# Designing a nanobody against a SnoaL-like protein

The target is a SnoaL-like domain-containing protein from Actinomycetes.

Target sequence: MARLERVEAELALQRLAHNYCVAADGRDLPLWRSVWASEAVWETSADPDYIFTGIDAICVAVQRQWETFPVMQHGTVNQVLDIGSGSATGRCDVIIHVQLPDGGWITGGGTYEDRYERSDSGWRIGRRRVTAAFDLGPLSEVRP

Starting nanobody, numbered sequentially along the chain: EVQLVESGGGLVQAGGSLRLSCVASGISLDNFLIAWYRQPPGNERDWVATIISSRISYADSVKGRFTVSRDNAKNTLYLQMNSLEPEDTATYYCWDFLKGIWGQGTLVTVSS

Here is the predicted structure of the unmutated complex.
């Protein structure tokens, strides 16, 4: 891969990670669609019931989050990429803040393990897998 | 087939208590966003409580009176309702947010 092409791919993949967060937090469905490959897989959990396959299912899933959470904020950092010809893999860490319907907040995080695909329309997420998920909220509101 | 089945509804006098259950099949309740909603006669569905991860949140109208709990071994969500008022009369539903699946509902009637 030529040096310029590699630099362009690194910048594009960084923008893609930013656009995921901006779209989810800003409720921007057109931008959200632009982040994903048409046959993408979003693995929000290891549970097969929470794995969403295809852009339509991924869009339905994020819209359900928008219906549930008045405010979300995602931040991704520590992106590390392995860029090939026409494909790439990567990882980043995510920190999230989510407001609940009662006005309370959850802070959490995890790691995204990603595969990316290049097409004529640019780079897209082909698979995003959430791993090492956690939340930092107090347990005082949970009763056994 | 994915199902959510509510039970435990019935007639109770004001001040009384009921415990509702929501049993899931074909879907796990321990992963994600599960909520209780209620629909009073002739009205829209109202949010009651949500479990997300380790956090439970409640609508202001039920705080201190209703308690949600989960038994992951039985794939069951509970709603303990105390100090019931006639205004709590409704069909109660559990709901999985990401899959958009509702149960069939269980009727609670609180008499004065």
């Amino acid at each position: 891969m030529a040096r310029l092409e590699r630099v362009e791919a690194e910048l594009a993949l960084q923008r893609l990670a930013h656009n995921y967060c901006v779209a989810a937090d800003g409720r921007d469905l057109p931008l959200w669609r632009s982040v994903w490959a048409s046959e993408a897989v979003w693995e929000t959990s290891a549970d097969p019931d929470y794995i969403f396959t295809g852009i339509d299912a991924i869009c339905v899933a994020v819209q359900r989050q928008w219906e549930t959470f008045p405010v979300m904020q995602h931040g991704t950092v520590n992106q590390v990429l392995d860029i090939g010809s026409g494909s790439a893999t990567g990882r980043c860490d995510v920190i999230i803040h989510v407001q609940l319907p009662d006005g309370g907040w959850i802070t959490g995080g995890g790691t995204y393990e990603d595969r990316y695909e290049r097409s004529d329309s640019g780079w897209r997420i082909g698979r995003r897998r959430v791993t090492a998920a956690f939340d930092l909220g107090p347990l005082s509101e949970v009763r056994p | 087939e994915v199902q959510l089945v509510e039970s435990g509804g019935g007639l109770v006098q004001a001040g009384g208590s009921l415990r509702l259950s929501c049993v899931a099949s074909g879907i796990s309740l321990d992963n994600f966003l599960i909520a209780w909603y209620r629909q009073p006669p002739g009205n829209e569905r109202d949010w009651v409580a949500t479990i997300i991860s380790s956090r439970i949140s409640y609508a202001d109208s039920v705080k201190g009176r209703f308690t949600v709990s989960r038994d992951n071994a039985k794939n069951t969500l509970y709603l303990q309702m105390n100090s019931l008022e006639p205004e709590d009369t409704a069909t109660y539903y559990c709901w999985d947010f990401l899959k958009g699946i509702w149960g069939q509902g269980t009727l609670v009637t609180v008499s004065s």

All structures and binding outcomes here are computed predictions, not measurements.

## 1. Ser53Arg + Arg55Tyr + Ser57Asn

The first candidate changed the binder's CDR2. Ser53 had hydrogen-bonded to target Asp135, Arg55 had bonded to the backbone of target Trp105 and packed on Ile106, and Ser57 had grazed target Leu100 and Asp102.

The modelled interaction got stronger, making this the current lead. Arg53 formed a salt bridge with target Asp135, while Tyr55 packed against target Leu100, Asp102 and Pro138 and hydrogen-bonded to Asp102. Asn57 made little contact. The pose also shifted, adding hydrogen bonds from binder Thr50 to target Asp102 and from the binder's Phe97 backbone to target Thr68, so no single change can take the credit.

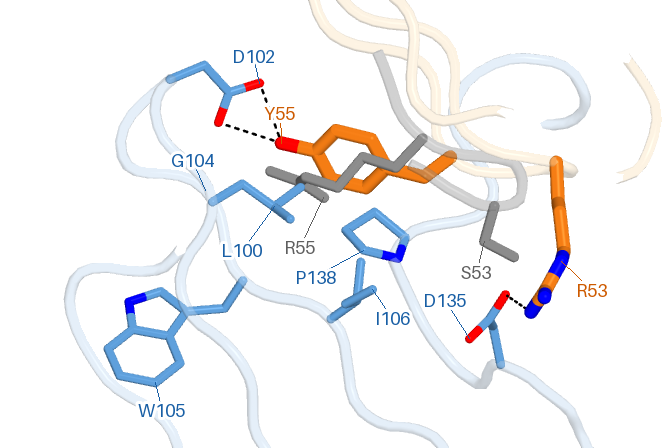
Arg55Tyr and Ser53Arg near target Leu100, Asp102, Ile106 and Asp135, with old side chains gray, new ones orange and target residues blue. Only one of the repeated predictions is pictured each time, with dashes for its possible hydrogen bonds; the text goes by what most predictions agree on, which may be fewer bonds.

## 2. Leu98Phe

In the binder's CDR3, Leu98 lay against the rings of target Tyr50 and Phe69.

With phenylalanine there, the candidate ranked lower and was dropped. It had no reliable pose, so a poor fit of the larger ring in this particular design is only a guess.

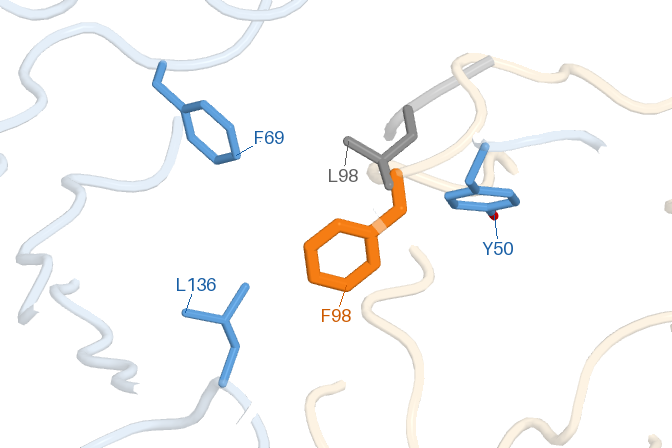
Leu98Phe beside target Tyr50, Phe69 and Leu136.

## 3. Arg53Ser + Phe97Arg

Binder Arg53 held the salt bridge to target Asp135. Phe97, in CDR3, packed on target Thr68 and Pro101.

Predicted affinity fell sharply, the binder could not be placed with confidence, and the lead stood. Losing a charge pair and putting a charge on a largely nonpolar patch could each have contributed.

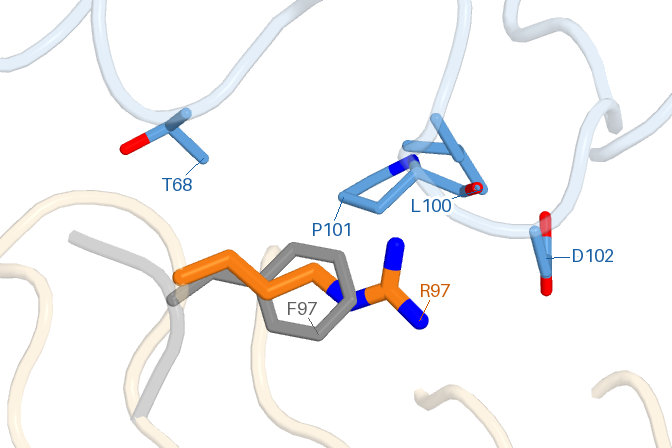
Phe97Arg near target Thr68, Leu100, Pro101 and Asp102.

## 4. Phe97Leu + Gly100Arg

Both changes fell in CDR3, where binder Phe97 rested on target Thr68 and Pro101 and binder Gly100 had no steady contact.

The pair was predicted to stabilize the complex and was carried forward. Leu97 kept the packing on target Pro101 and the backbone hydrogen bond to Thr68, and Arg100 added its own hydrogen bond to that helical threonine. Its long reach may have helped, though the changes were not tested separately.

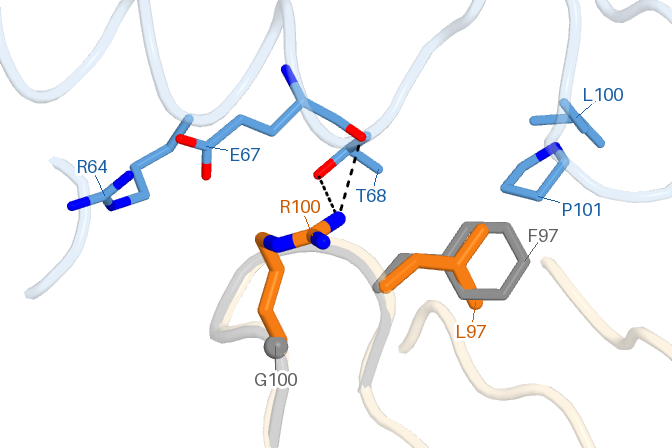
Phe97Leu and Gly100Arg near target Arg64, Glu67, Thr68 and Pro101.

## 5. Ser54Gly

Ser54, in the binder's CDR2, only brushed target Leu136, Gly137 and Pro138.

The glycine candidate was expected to be a much weaker binder, lacked a dependable pose and was set aside. Such faint contacts do not explain the loss. Glycine may have loosened the loop carrying binder Arg53 and Tyr55.

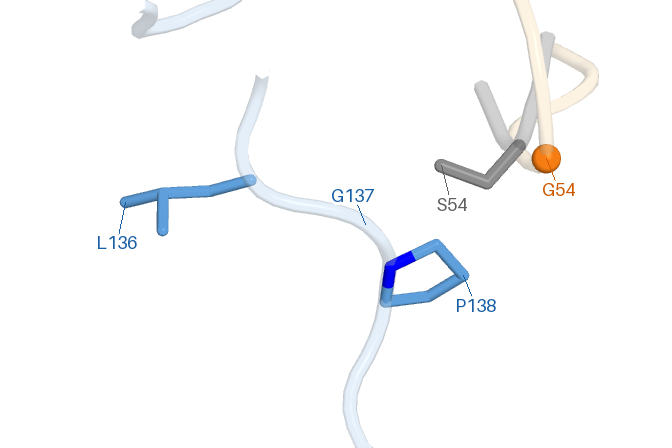
Ser54Gly, laid onto the earlier design's pose, near target Leu136, Gly137 and Pro138.

## 6. Tyr55Ser

Binder Tyr55 packed on target Leu100, Asp102 and Ile106 and hydrogen-bonded to Asp102.

Serine ranked far lower, with no trustworthy pose, so tyrosine stayed. Although serine retains a hydroxyl, it is probably too short to reach the aspartate or cover the hydrophobic strand residues.

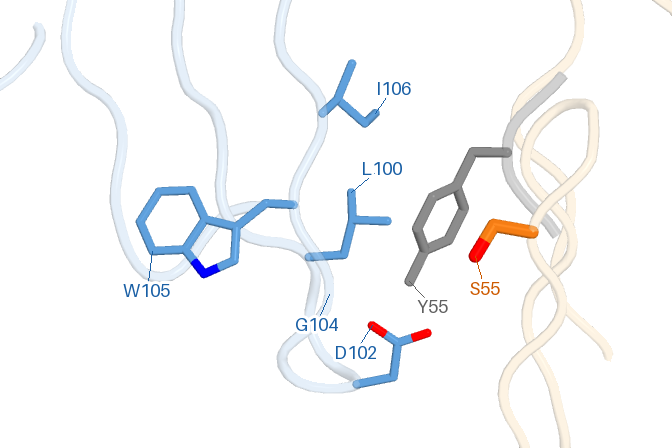
Tyr55Ser against target Leu100, Asp102, Trp105 and Ile106.

## 7. Ser54Arg

This candidate put a long, charged side chain in place of binder Ser54, at the fringe of target Leu136 to Pro138.

Predicted affinity was essentially unchanged, and the lead was kept. Arg54 merely skimmed target Leu136, Pro138 and Glu141, suggesting room for a large residue but little to gain from it.

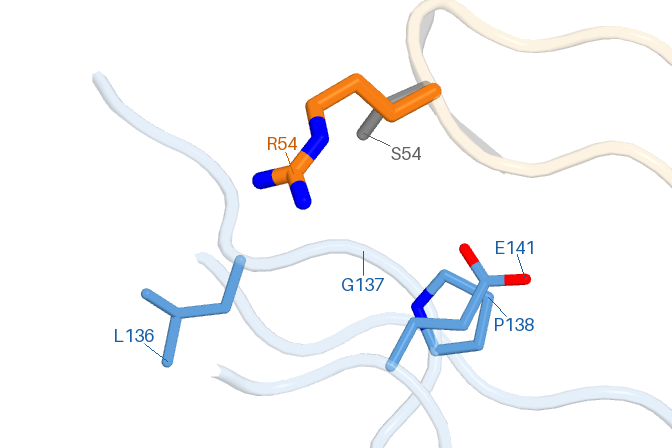
Ser54Arg near target Leu136, Gly137, Pro138 and Glu141.

## 8. Thr50Asn + Lys99Leu

In the binder, CDR2 Thr50 hydrogen-bonded to target Asp102. CDR3 Lys99 packed on target Asp49 and Tyr50 and formed a salt bridge with Asp49.

Together the changes were predicted to destabilize the complex greatly, and neither was kept. No convincing pose emerged. Leucine cannot pair with a carboxylate, and asparagine may have misplaced the hydrogen bond, but their shares of the loss are unknown.

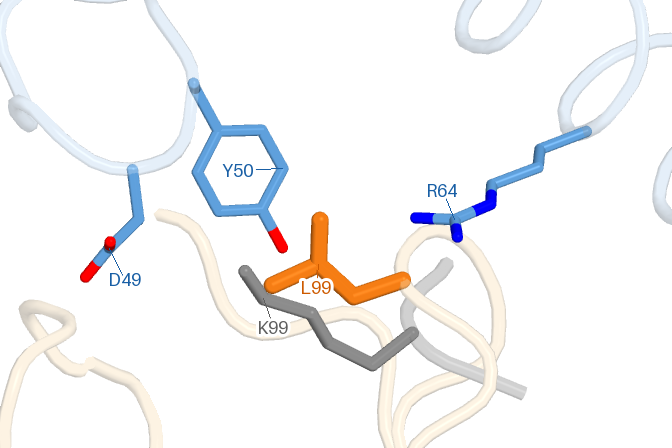
Lys99Leu beside target Asp49, Tyr50 and Arg64.

## 9. Arg53Tyr

Here binder Arg53, the salt-bridge partner of target Asp135, was changed alone.

The modelled interaction became much weaker and the pose uncertain, so arginine remained. A rigid, neutral ring probably suits this acidic site less well than a flexible, positive side chain.

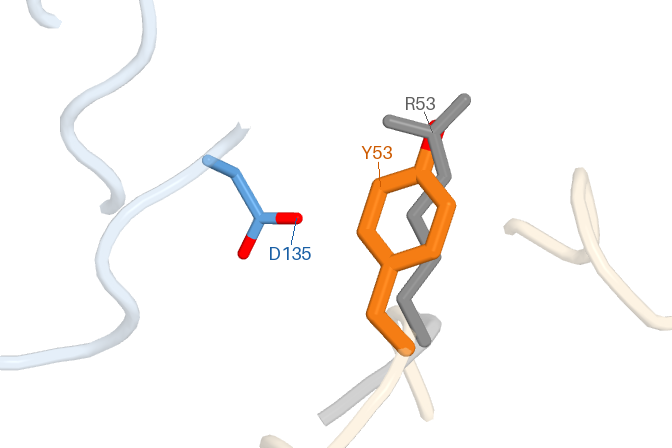
Arg53Tyr next to target Asp135.

## 10. Leu97Tyr

Binder Leu97 packed on target Pro101, and its backbone hydrogen-bonded to target Thr68.

Tyrosine ranked higher and became the current lead. It still lay on Pro101, and aromatic rings often stack well against proline. Elsewhere, binder Leu33 reached that proline and the binder's Leu98 backbone bonded to target Arg64. However, the backbone bond to Thr68 disappeared, binder Ile52 left target Leu100, and binder Arg53 traded its salt bridge for simple packing. The gain may therefore reflect a broader resettling.

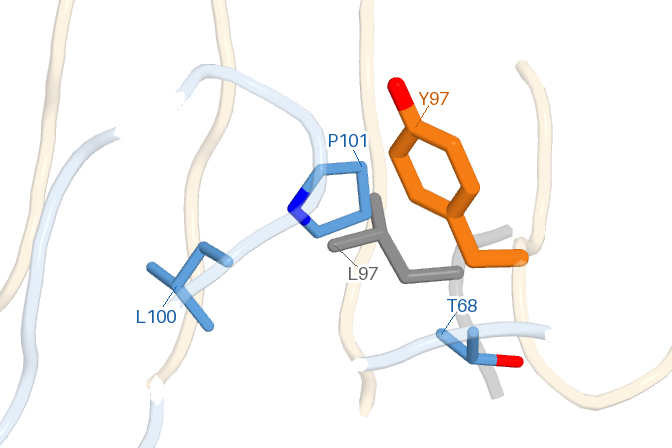
Leu97Tyr near target Thr68, Leu100 and Pro101.

## 11. Ser54Arg + Asn57Arg

In the current lead, binder Ser54 hydrogen-bonded to target Asp135, and binder Asn57 to target Asp102.

Predicted affinity dropped steeply, and the candidate was discarded. Arg54 found no steady partner. Arg57 formed a salt bridge with target Asp102 and packed on Gly104 and Pro138, but binder Tyr55 lost its hydrogen bond to Asp102 and its packing on target Leu100. Arg57 may have displaced the tyrosine, although Ser54Arg, neutral in an earlier lead, could also have mattered here.

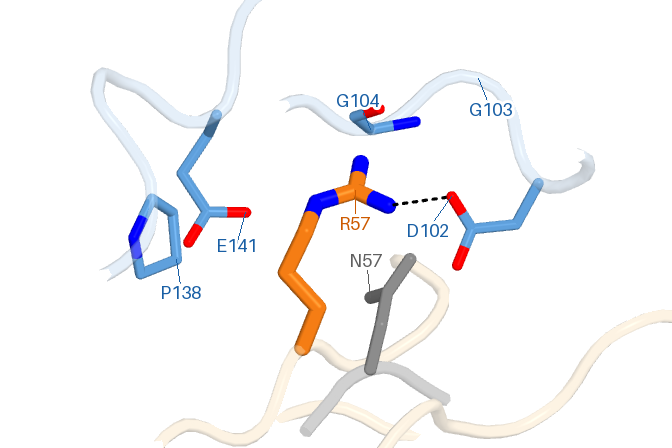
Asn57Arg near target Asp102, Gly104, Pro138 and Glu141.

## 12. Ile52Leu + Ser54Arg + Arg100His

In CDR2, binder Ile52 packed on target Ile106 and Ser54 bonded to target Asp135. Binder Arg100 made a salt bridge with target Glu67 while lying against the like-charged target Arg64.

This combination was expected to be a weaker binder and was not adopted. Leu52 scarcely reached Ile106, while binder Arg53 and Arg54 both paired with Asp135. His100 packed on target Arg64 and hydrogen-bonded to Thr68, but the Glu67 salt bridge was gone, as was the binder's Leu98 backbone bond to Arg64. Those losses may have outweighed the new charge pairs.

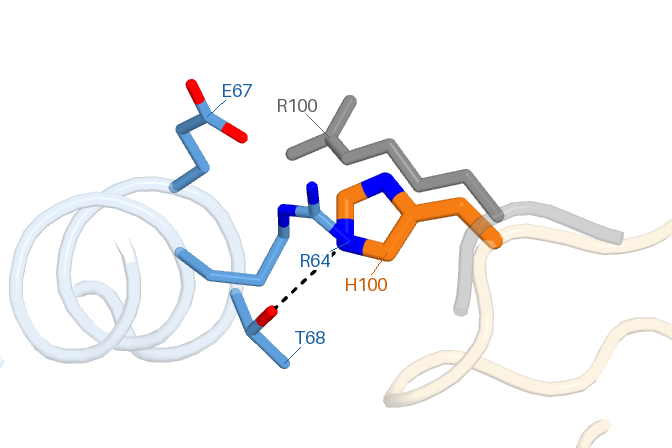
Arg100His beside target Arg64, Glu67 and Thr68.

## 13. Phe32Gly

Phe32, in the binder's CDR1, packed against target Tyr50.

Removing its side chain strengthened the modelled interaction, giving a new lead. Gly32 hardly touched Tyr50, so local contacts do not explain the gain. Binder Arg53 regained its salt bridge with target Asp135, perhaps because a less bulky CDR1 let the binder sit differently.

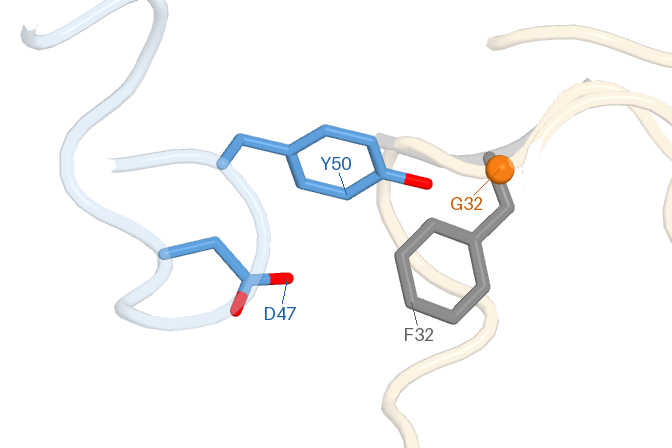
Phe32Gly near target Asp47 and Tyr50.

## 14. Leu98Phe

This change was tried again, with binder Leu98 now packing on target Tyr50, Thr68 and Phe69 and bonding through its backbone to Arg64.

The candidate ranked about level with the lead, which was retained. Phe98 kept the aromatic contacts but lost those to Thr68 and Arg64, while binder Arg100 gained packing on target Glu67. Given candidate 2, tolerance for this ring appears to depend on the surrounding design.

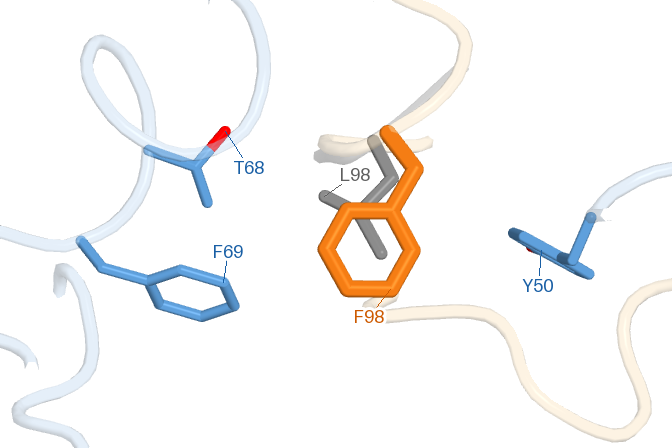
Leu98Phe beside target Tyr50, Thr68 and Phe69.

## 15. Tyr55Leu

Binder Tyr55 covered target Leu100, Asp102, Gly104 and Ile106, with a hydrogen bond to Asp102.

Leucine was predicted to destabilize the complex severely and was rejected. It packed only on Ile106, and binder Leu98 lost contact with target Phe69. As serine had also fared badly, neither a hydroxyl nor hydrophobicity alone seems sufficient. Tyrosine offers both, with a broad, flat surface.

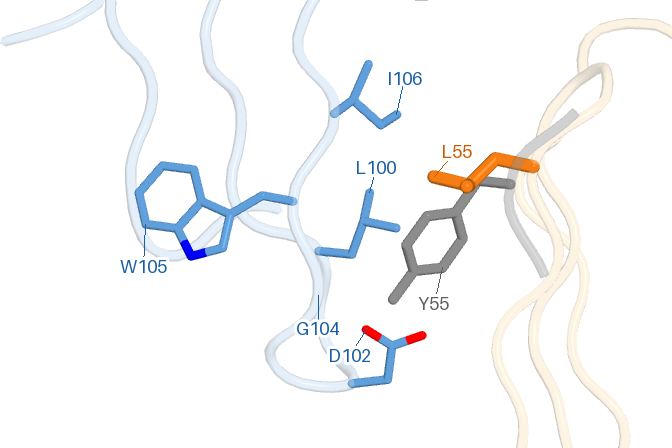
Tyr55Leu against target Leu100, Asp102, Gly104 and Ile106.

## 16. Leu33Val + Ile52Leu

Binder Leu33, in CDR1, packed on target Phe69 and Pro101, and binder Ile52 on target Ile106.

Predicted affinity rose, and both changes entered the lead. Val33 added contact with target Thr68, and Leu52 with target Leu100. Binder Leu98 moved from target Tyr50 and Phe69 toward Arg64 and Gln65, and the binder's Ser28 backbone bonded to target Asp49. Leu52 had packed poorly in candidate 12, so its fit probably depends on its neighbours, perhaps including the smaller valine.

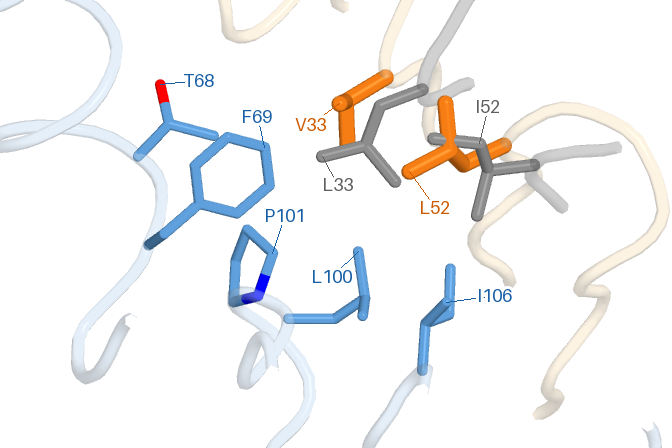
Leu33Val and Ile52Leu against target Thr68, Phe69, Leu100, Pro101 and Ile106.

## 17. Asn31Tyr + Tyr97Arg

In CDR1, binder Asn31 hydrogen-bonded to target Asp47 and packed on Tyr50. Binder Tyr97 lay on target Thr68 and Pro101.

The candidate ranked far lower, had no credible pose and left the lead in place. Arginine at binder position 97 had also accompanied a large loss in candidate 3, but was never tested alone, and the bulky Tyr31 may have contributed.

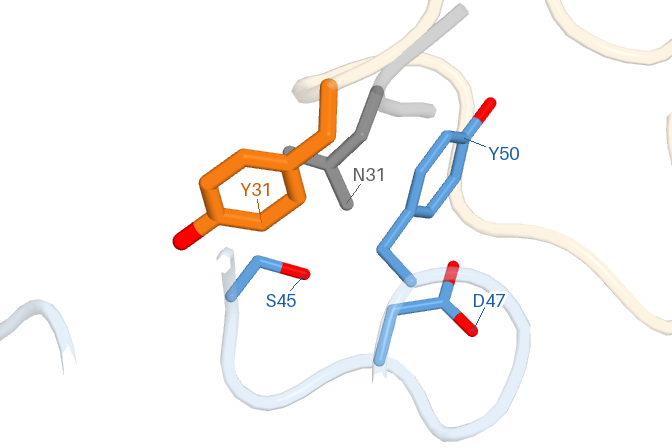
Asn31Tyr near target Ser45, Asp47 and Tyr50.

## What the target wants from a binder

Candidate 16 was the best overall, ranking far above the starting nanobody with a confidently predicted interface. It carried Phe32Gly + Leu33Val + Ile52Leu + Ser53Arg + Arg55Tyr + Ser57Asn + Phe97Tyr + Gly100Arg.

Final sequence: EVQLVESGGGLVQAGGSLRLSCVASGISLDNGVIAWYRQPPGNERDWVATILRSYINYADSVKGRFTVSRDNAKNTLYLQMNSLEPEDTATYYCWDYLKRIWGQGTLVTVSS

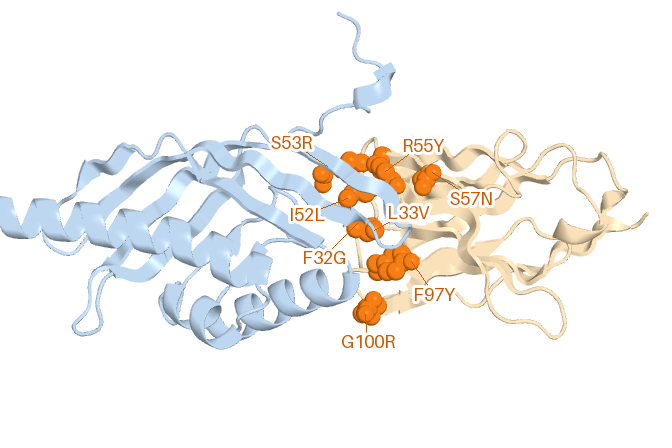
The final complex, with the target pale blue, the binder pale orange and side chains differing from the start as orange spheres.

The predictions favored a nonpolar centre with polar anchors around it. Binder Val33 and Tyr97 covered target Thr68 and Pro101, while binder Leu52 and Tyr55 covered target Leu100 and Ile106. Binder Leu98 lay along the helix at target Arg64, Gln65 and Thr68.

The target's acidic residues were matched by positive or hydrogen-bonding side chains. Binder Arg53 paired with target Asp135, and binder Arg100 with target Glu67. Binder Thr50, Tyr55 and Asn57 bonded to target Asp102, and binder Ser28, Asn31 and Lys99 held the loop bearing target Asp47 and Asp49.

Single changes most clearly supported arginine at binder position 53, tyrosine at 55 and 97, and glycine at 32. The predictions disfavored tyrosine at 53, glycine at 54, and serine or leucine at 55, and gave no reason to enlarge Leu98. Evidence from combined changes also cautioned against arginine at 57 or 97 and against replacing Thr50 and Lys99 together. Extra salt bridges did not make up for disturbing established contacts in these models.